Interviewer: The target is a bacterial NADH:ubiquinone oxidoreductase intermediate-associated protein 30 domain-containing protein: MGTPARGSTSMTRQHHPLHHDPTEANAHWRSADDRVMGGVSVGEIKPQIIENTACTCLSGRVSLDNRGGFIQMKWPFESPFDASAYTGVFLDAWGNEETYNVHLRTHQLWLPWQSFRHSFNTNPAWQRFYLPFDEFTPHKTQAKLNLSRLKTLAIVAIGRAFTAEVCIKQLGFYTD

The starting nanobody, numbered sequentially along its chain, is: EVQLVESGGGLVQAGGSLRLSCVASGISIGLDDMAWYRQPPGNERDWVATIGSGRTGYADSVKGRFTVSRDNAKNTLYLQMNSLEPEDTATYYCWDFDWAIWGQGTLVTVSS

The predicted pose of the binder on its target:
């Protein structure tokens, strides 16, 4: 092993968080679940302290009854957000060993089950995830992901019956 | 503060018409996915109509009778309801999918 430049830091990855104050983040997150489509899943979001770290947690029960199957916490952008200069989404997450998704929505999506999505697997320990935009896949839409006009980012528990518990302490975009 | 406020409900005879309004404040809804829902007395909230980027959608029970539209200059969502039937009696709510907020609702009563 040599000692030339910074080794694994040669990628020059930079982080651009959406928030710097956990209190402002907690006030910005919005809860939504499948009751808007007649489902029976019930989710809530709450501020928490986990491992001495302030965060926002999504918890609840996902049920497939009544053609439902999701709970989520959404980060709406106050105006269309241009993410085209970034490589992808980063997030710091803690959870109950279940699989969750990041959903992105643009102005071309108008039904709640449409999204561009990428999964991530939680552990009961804080982890940083990097989700490149080119790995997001469309769901129930023929639209192409338009990074110049993002409307929302959401953390979503979806697609099977389970108890959700996932917490986010930091969220944003990164560049390589 | 982000709010949606519905108005325009009231008592109307079967066959009549009403136009509901949903005025948004604290956000601009011009690019948002928006919907109307209704809750008949003693029942769950049902989807009525959605408006998004260049598309609208309607529940089968209202198709051809109801029209969703918006006026971005007034930051307002509309529901034009024609040929009303007693089964249309409900509290009508607007919903913003992007901000995940409901309005307070406006009551429509259709008498026979």
């Amino acid at each position: 092993m040599g000692t030339p430049a910074r080794g694994s830091t040669s990628m020059t990855r930079q982080h651009h968080p959406l928030h710097h104050d956990p209190t402002e983040a907690n006030a910005h997150w919005r809860s939504a679940d499948d009751r808007v489509m007649g489902g029976v899943s019930v989710g809530e979001i709450k501020p928490q302290i986990i491992e001495n770290t302030a965060c926002t947690c999504l918890s609840g029960r996902v049920s497939l009854d009544n053609r439902g199957g999701f709970i989520q916490m959404k980060w709406p952008f106050e105006s269309p957000f241009d993410a085209s200069a970034y490589t992808g989404v980063f997030l710091d997450a803690w959870g109950n060993e279940e699989t969750y998704n990041v959903h992105l929505r643009t102005h071309q999506l108008w039904l709640p089950w449409q999204s561009f999505r990428h999964s991530f697997n939680t552990n009961p320990a804080w982890q940083r995830f990097y989700l490149p935009f080119d790995e997001f896949t469309p769901h129930k839409t023929q639209a192409k992901l338009n990074l110049s006009r993002l409307k929302t980012l959401a953390i979503v528990a979806i697609g099977r019956a389970f108890t959700a518990e996932v917490c986010i302490k930091q969220l944003g975009f990164y560049t390589d | 503060e982000v709010q949606l406020v519905e108005s325009g409900g009231g008592l109307v005879q079967a066959g009549g018409s009403l136009r509901l309004s949903c005025v948004a404040s604290g956000i601009s809804i011009g690019l948002d996915d928006m919907a109307w829902y209704r809750q008949p007395p003693g029942n769950e909230r049902d989807w009525v109509a959605t408006i998004g980027s260049g598309r609208t959608g309607y529940a089968d029970s209202v198709k051809g009778r109801f029209t969703v539209s918006r006026d971005n200059a007034k930051n307002t969502l509309y529901l034009q309801m024609n040929s009303l039937e007693p089964e249309d009696t409900a509290t009508y709510y607007c919903w913003d999918f992007d901000w995940a907020i409901w309005g307070q609702g406006t009551l429509v009563t259709v008498s026979s």

Designer: All structures and binding outcomes here are computed predictions, not measurements.

Interviewer: What is the expected binding outcome of S53Y/A100V?

Designer: Probably diminished binding. In the parent sequence, S53 in CDR2 hydrogen-bonds to the target's H107 backbone, while A100 in CDR3 grazes target R30, S31, A32 and K74. The design has no reliable pose. Larger side chains may crowd either site, but their effects cannot be separated.

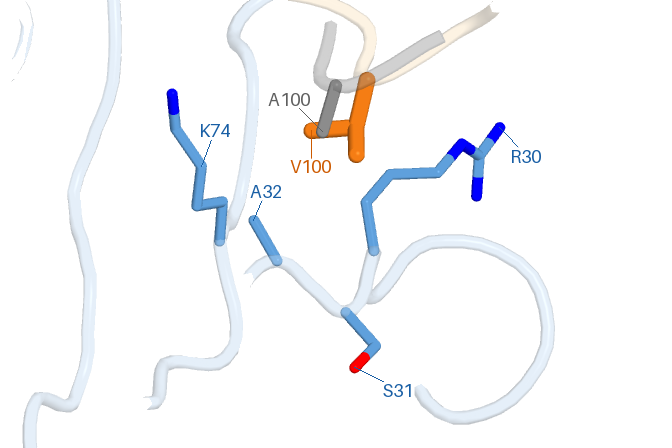
A100V beside target R30, S31, A32 and K74, with the old side chain gray, the new one orange and target residues blue. The close-ups each come from a single predicted structure, whose polar contacts are dashed; the text goes by what most predictions agree on, which may be fewer bonds.

Interviewer: Does D98M make this binder stickier?

Designer: No, it is predicted to be less sticky. D98 in CDR3 forms a salt bridge with target K151 and rests against T152. Methionine gives no dependable pose, plausibly because it lacks the charge to pair with lysine.

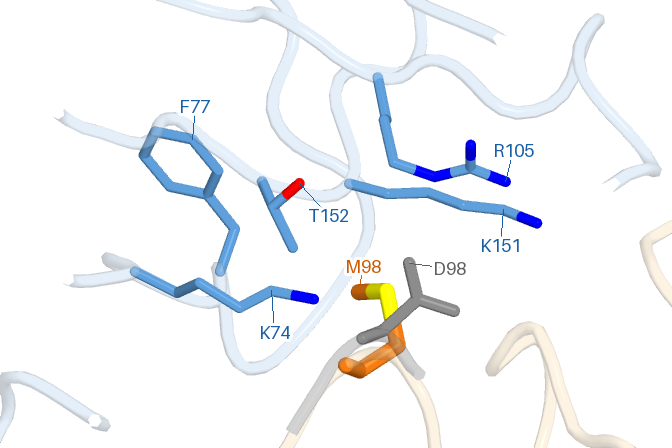
D98M beside target R105, K151 and T152.

Interviewer: What verdict would you give D32I?

Designer: Unfavourable; predicted binding goes down. D32 in CDR1 only brushes target K151, so its contacts hardly explain why this design cannot be placed confidently.

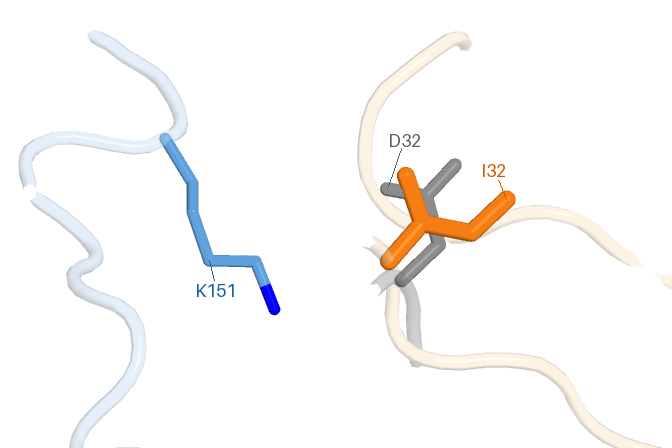
D32I beside target K151.

Interviewer: What do you expect from F97P?

Designer: Weaker predicted binding. F97 in CDR3 lies against target P112, and its backbone hydrogen-bonds to K74. No trustworthy pose emerges with proline, which lacks an amide hydrogen and may distort the loop.

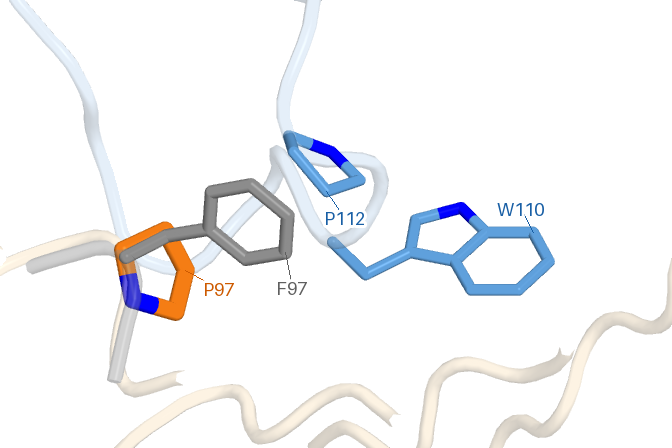
F97P beside target W110 and P112.

Interviewer: Is the binder stickier with A100W?

Designer: No, it is predicted to be far less sticky, and its placement is uncertain. Alanine already skims target R30 to A32 and K74, so there is probably too little room for tryptophan.

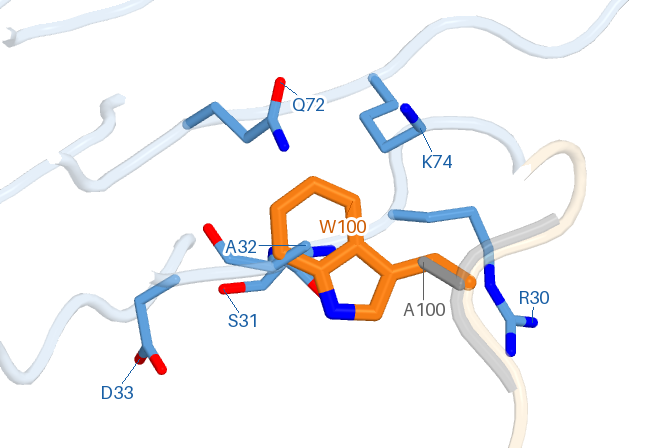
A100W laid onto the earlier design's pose, beside target R30, S31, A32 and K74.

Interviewer: What is your verdict on D32N/D98E?

Designer: Favourable; predicted binding goes up, and this becomes the parent sequence. E98 keeps the salt bridge to target K151, adds one to R105 and hydrogen-bonds to T152. N32 gives up aspartate's faint contact with target K151. Glutamate's longer reach may suit this basic patch, though neither substitution is tested alone.

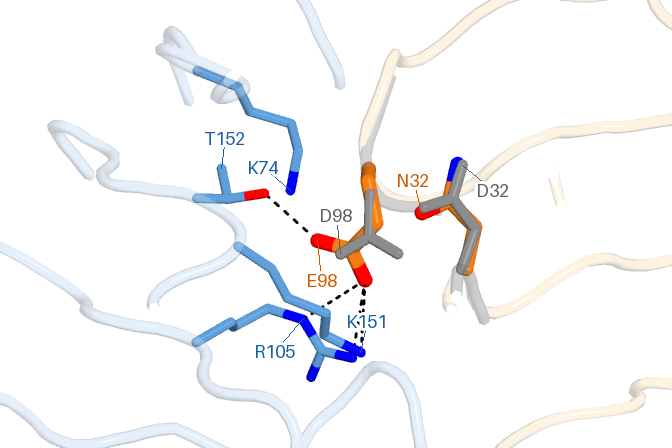
D32N/D98E beside target R105, K151 and T152.

Interviewer: What is the expected outcome of D33I/E98D?

Designer: Probably unchanged binding, so the parent sequence stays. In CDR1, position 33 trades salt bridges with target R105 and K151 for packing against W110, L111 and P112. The binder's D98 bridges both basic residues but lacks the hydrogen bond to target T152, and its W99 leaves target H28. Gains and losses may cancel.

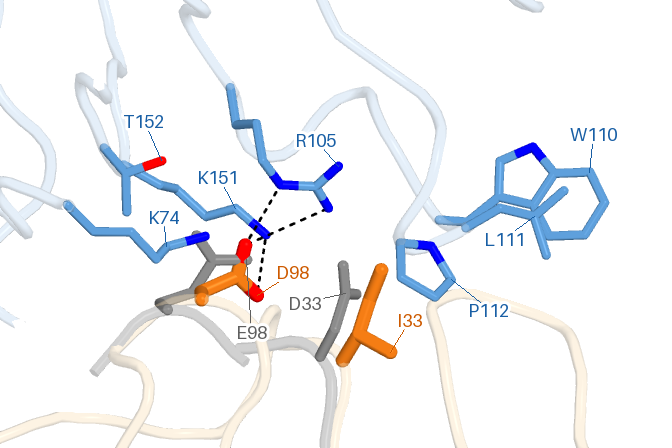
D33I/E98D beside target R105, W110, L111, P112, K151 and T152.

Interviewer: Does F97L make it stickier?

Designer: Yes, it is predicted to be stickier, and it is carried forward. Leucine preserves phenylalanine's contacts with target K74 and P112. Elsewhere, binder D33, E44 and W47 gain contacts with target W110, G38 and L111, respectively, while binder Y37 leaves target V36 and E98 loses its bridge to target K151. The smaller side chain may let the nanobody settle differently.

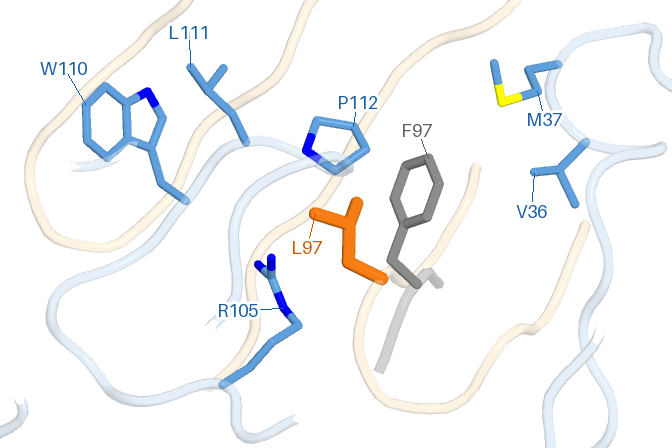
F97L beside target V36, R105, W110 and P112.

Interviewer: How would you judge G52A/L97F?

Designer: Unfavourable; modelled binding falls. A52 in CDR2 presses against target W110, which glycine scarcely reaches. With phenylalanine back, the contact shifts that accompany leucine reverse. That may explain the decline, although alanine's share is unknown.

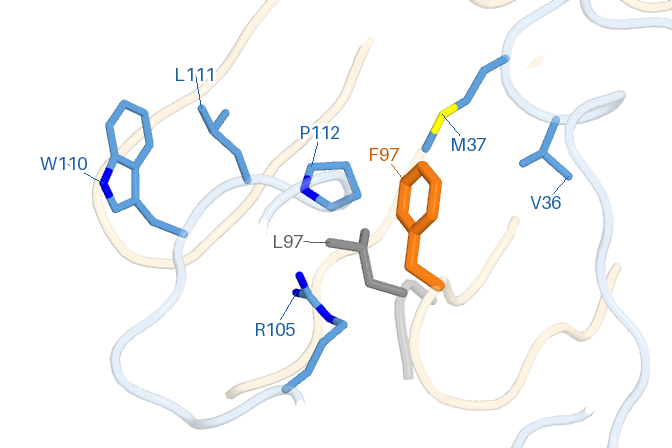
L97F beside target V36, R105, W110 and P112.

Interviewer: What should we expect from L31V?

Designer: About the same predicted binding, so leucine stays. L31 in CDR1 sits against target S79 and P80, whereas the shorter valine only grazes P80 and K151. A new hydrogen bond from binder R55 to the target's Q108 backbone may compensate.

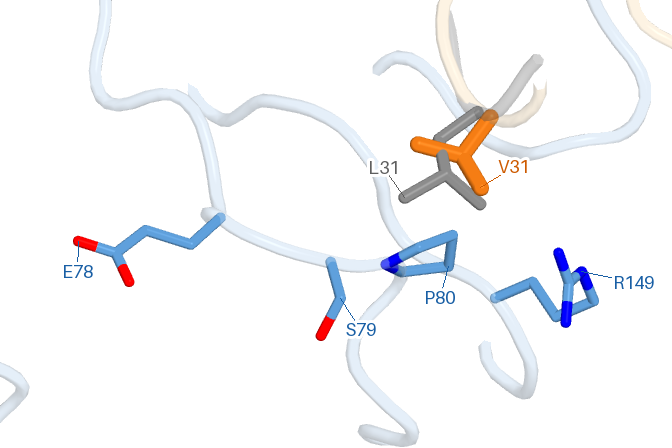
L31V beside target E78, S79, P80 and R149.

Interviewer: Does D33M give a stickier design?

Designer: No, it is modelled as less sticky. Methionine exchanges the salt bridges with target R105 and K151 for nonpolar contact along W110, L111 and P112. Binder L31 and E98 gain bonds to target K151, but framework residues E44 and W47 lose their packing. The gains apparently fall short of the losses.

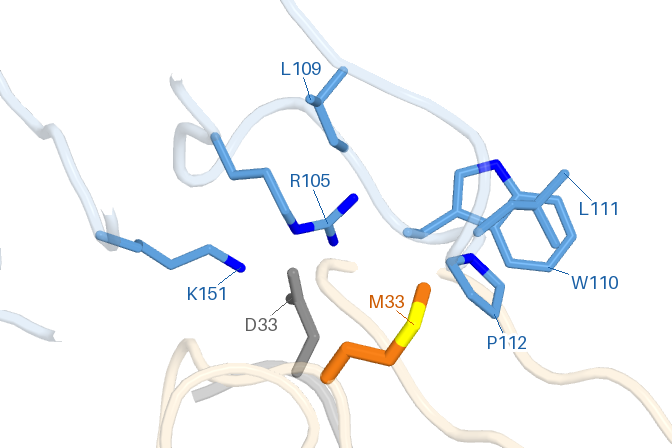
D33M beside target R105, W110, L111, P112 and K151.

Interviewer: What verdict does G57N/L97F get?

Designer: Unfavourable; expected binding drops. Position 57 in CDR2 stays at the fringe of target L111 with either residue. Phenylalanine again comes with the older contacts, including binder Y37 on target V36. The repetition points toward L97F, without clearing asparagine.

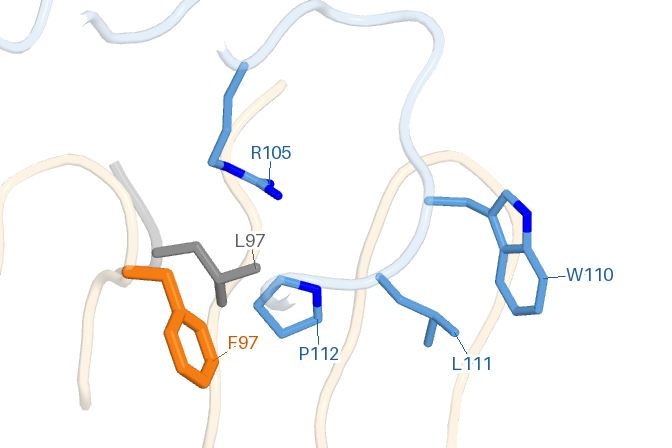
L97F beside target R105, W110, L111 and P112.

Interviewer: What is the expected binding outcome of D33T?

Designer: Probably improved binding, making this the parent sequence. Threonine gives up aspartate's salt bridges but hydrogen-bonds to target R105 and the W110 backbone, while still lying against W110. Binder S28 gains a backbone bond to target E78, and binder L31 engages target R149 and K151, although framework E44 and W47 lose their packing. A small polar residue may let CDR1 fit more closely.

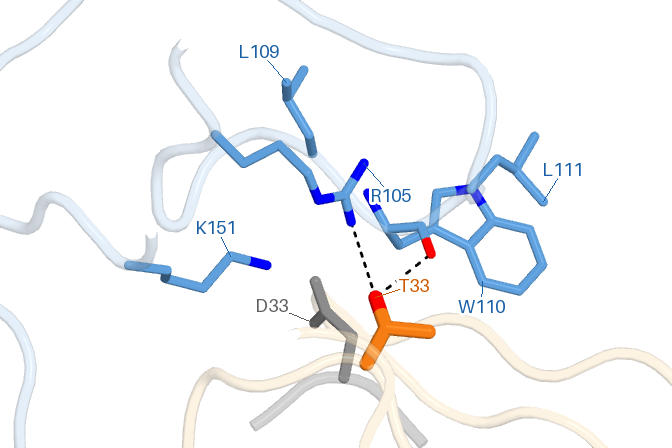
D33T beside target R105, W110 and K151.

Interviewer: Would N32W/R55T make it stickier?

Designer: No, it is predicted to be less sticky. W32 packs against target P80 and K151, where asparagine makes little contact, but T55 in CDR2 loses arginine's hold on target W110. Binder S28 and L31 also lose their new contacts, while L97 regains a backbone bond to target K74. Either substitution could be responsible.

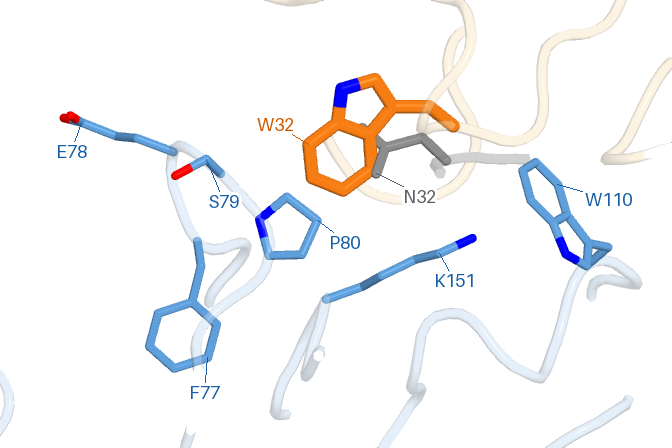
N32W beside target E78, S79, P80 and K151.

Interviewer: What is your verdict on T33W/S53Y?

Designer: Strongly unfavourable; predicted binding falls sharply. T33 hydrogen-bonds to target R105 and the W110 backbone, and S53 to the target backbone at H107 and L109. Bulky aromatics probably cannot fit so close, but no reliable pose shows this or separates their effects.

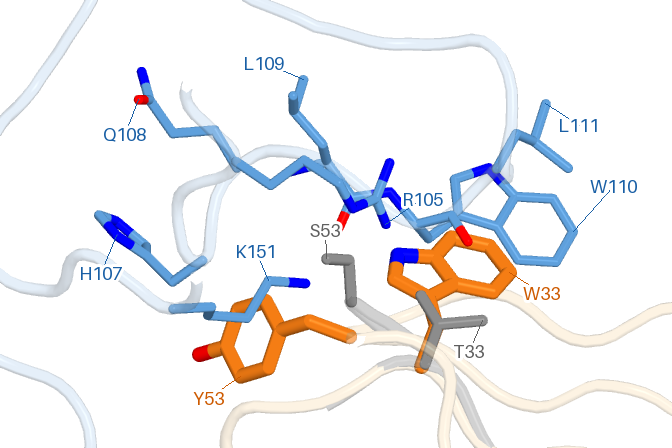
T33W/S53Y laid onto the earlier design's pose, beside target R105, H107, L109 and W110.

Interviewer: Is S28T/N32Q stickier?

Designer: No, it is computed to be less sticky. S28 bonds to the target's E78 backbone and rests on S79, whereas T28 makes no lasting contact. Q32, like asparagine, only brushes target K151. Binder L31 loses contacts with target R149 and K151, and T33 its bond to target R105, though binder Y37 and L97 recover hydrogen bonds. Either substitution may shift CDR1.

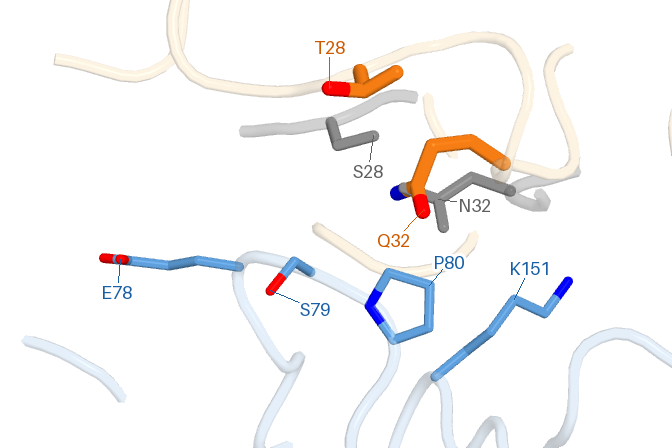
S28T/N32Q beside target E78, S79, P80 and K151.

Interviewer: Which design is best overall?

Designer: D32N/D33T/F97L/D98E, which has a confidently modelled interface and far better predicted binding than the start: EVQLVESGGGLVQAGGSLRLSCVASGISIGLNTMAWYRQPPGNERDWVATIGSGRTGYADSVKGRFTVSRDNAKNTLYLQMNSLEPEDTATYYCWDLEWAIWGQGTLVTVSS

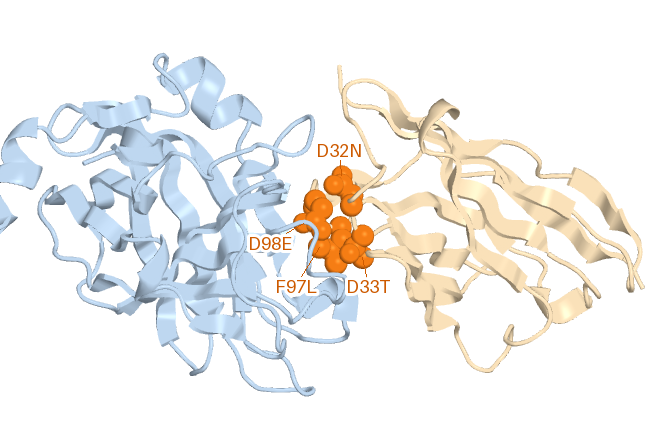
The final complex, with the target pale blue, the binder pale orange and the side chains of D32N/D33T/F97L/D98E as orange spheres.

Interviewer: What does this target want from a binder?

Designer: In CDR3, the predictions favour an acidic residue at 98 facing target R105 and K151, and leucine at 97 against target R105 and P112. Flanking them, W95 covers target V36 and W99 lies across target H28, R30 and P76 to E78, though neither tryptophan is varied.

In CDR1 and CDR2, they favour small hydroxyl-bearing residues, T33 and S53, bonding to the target's H107 to W110 backbone. Binder T50 and R55 lie against target W110, while S28 and a hydrophobic residue at 31 hold the target's E78 to P80 loop.

They disfavour tryptophan at 100, proline at 97, methionine at 33 or 98, and isoleucine at 32. Aromatics at 33 and 53 also look risky, although that evidence comes only from paired substitutions.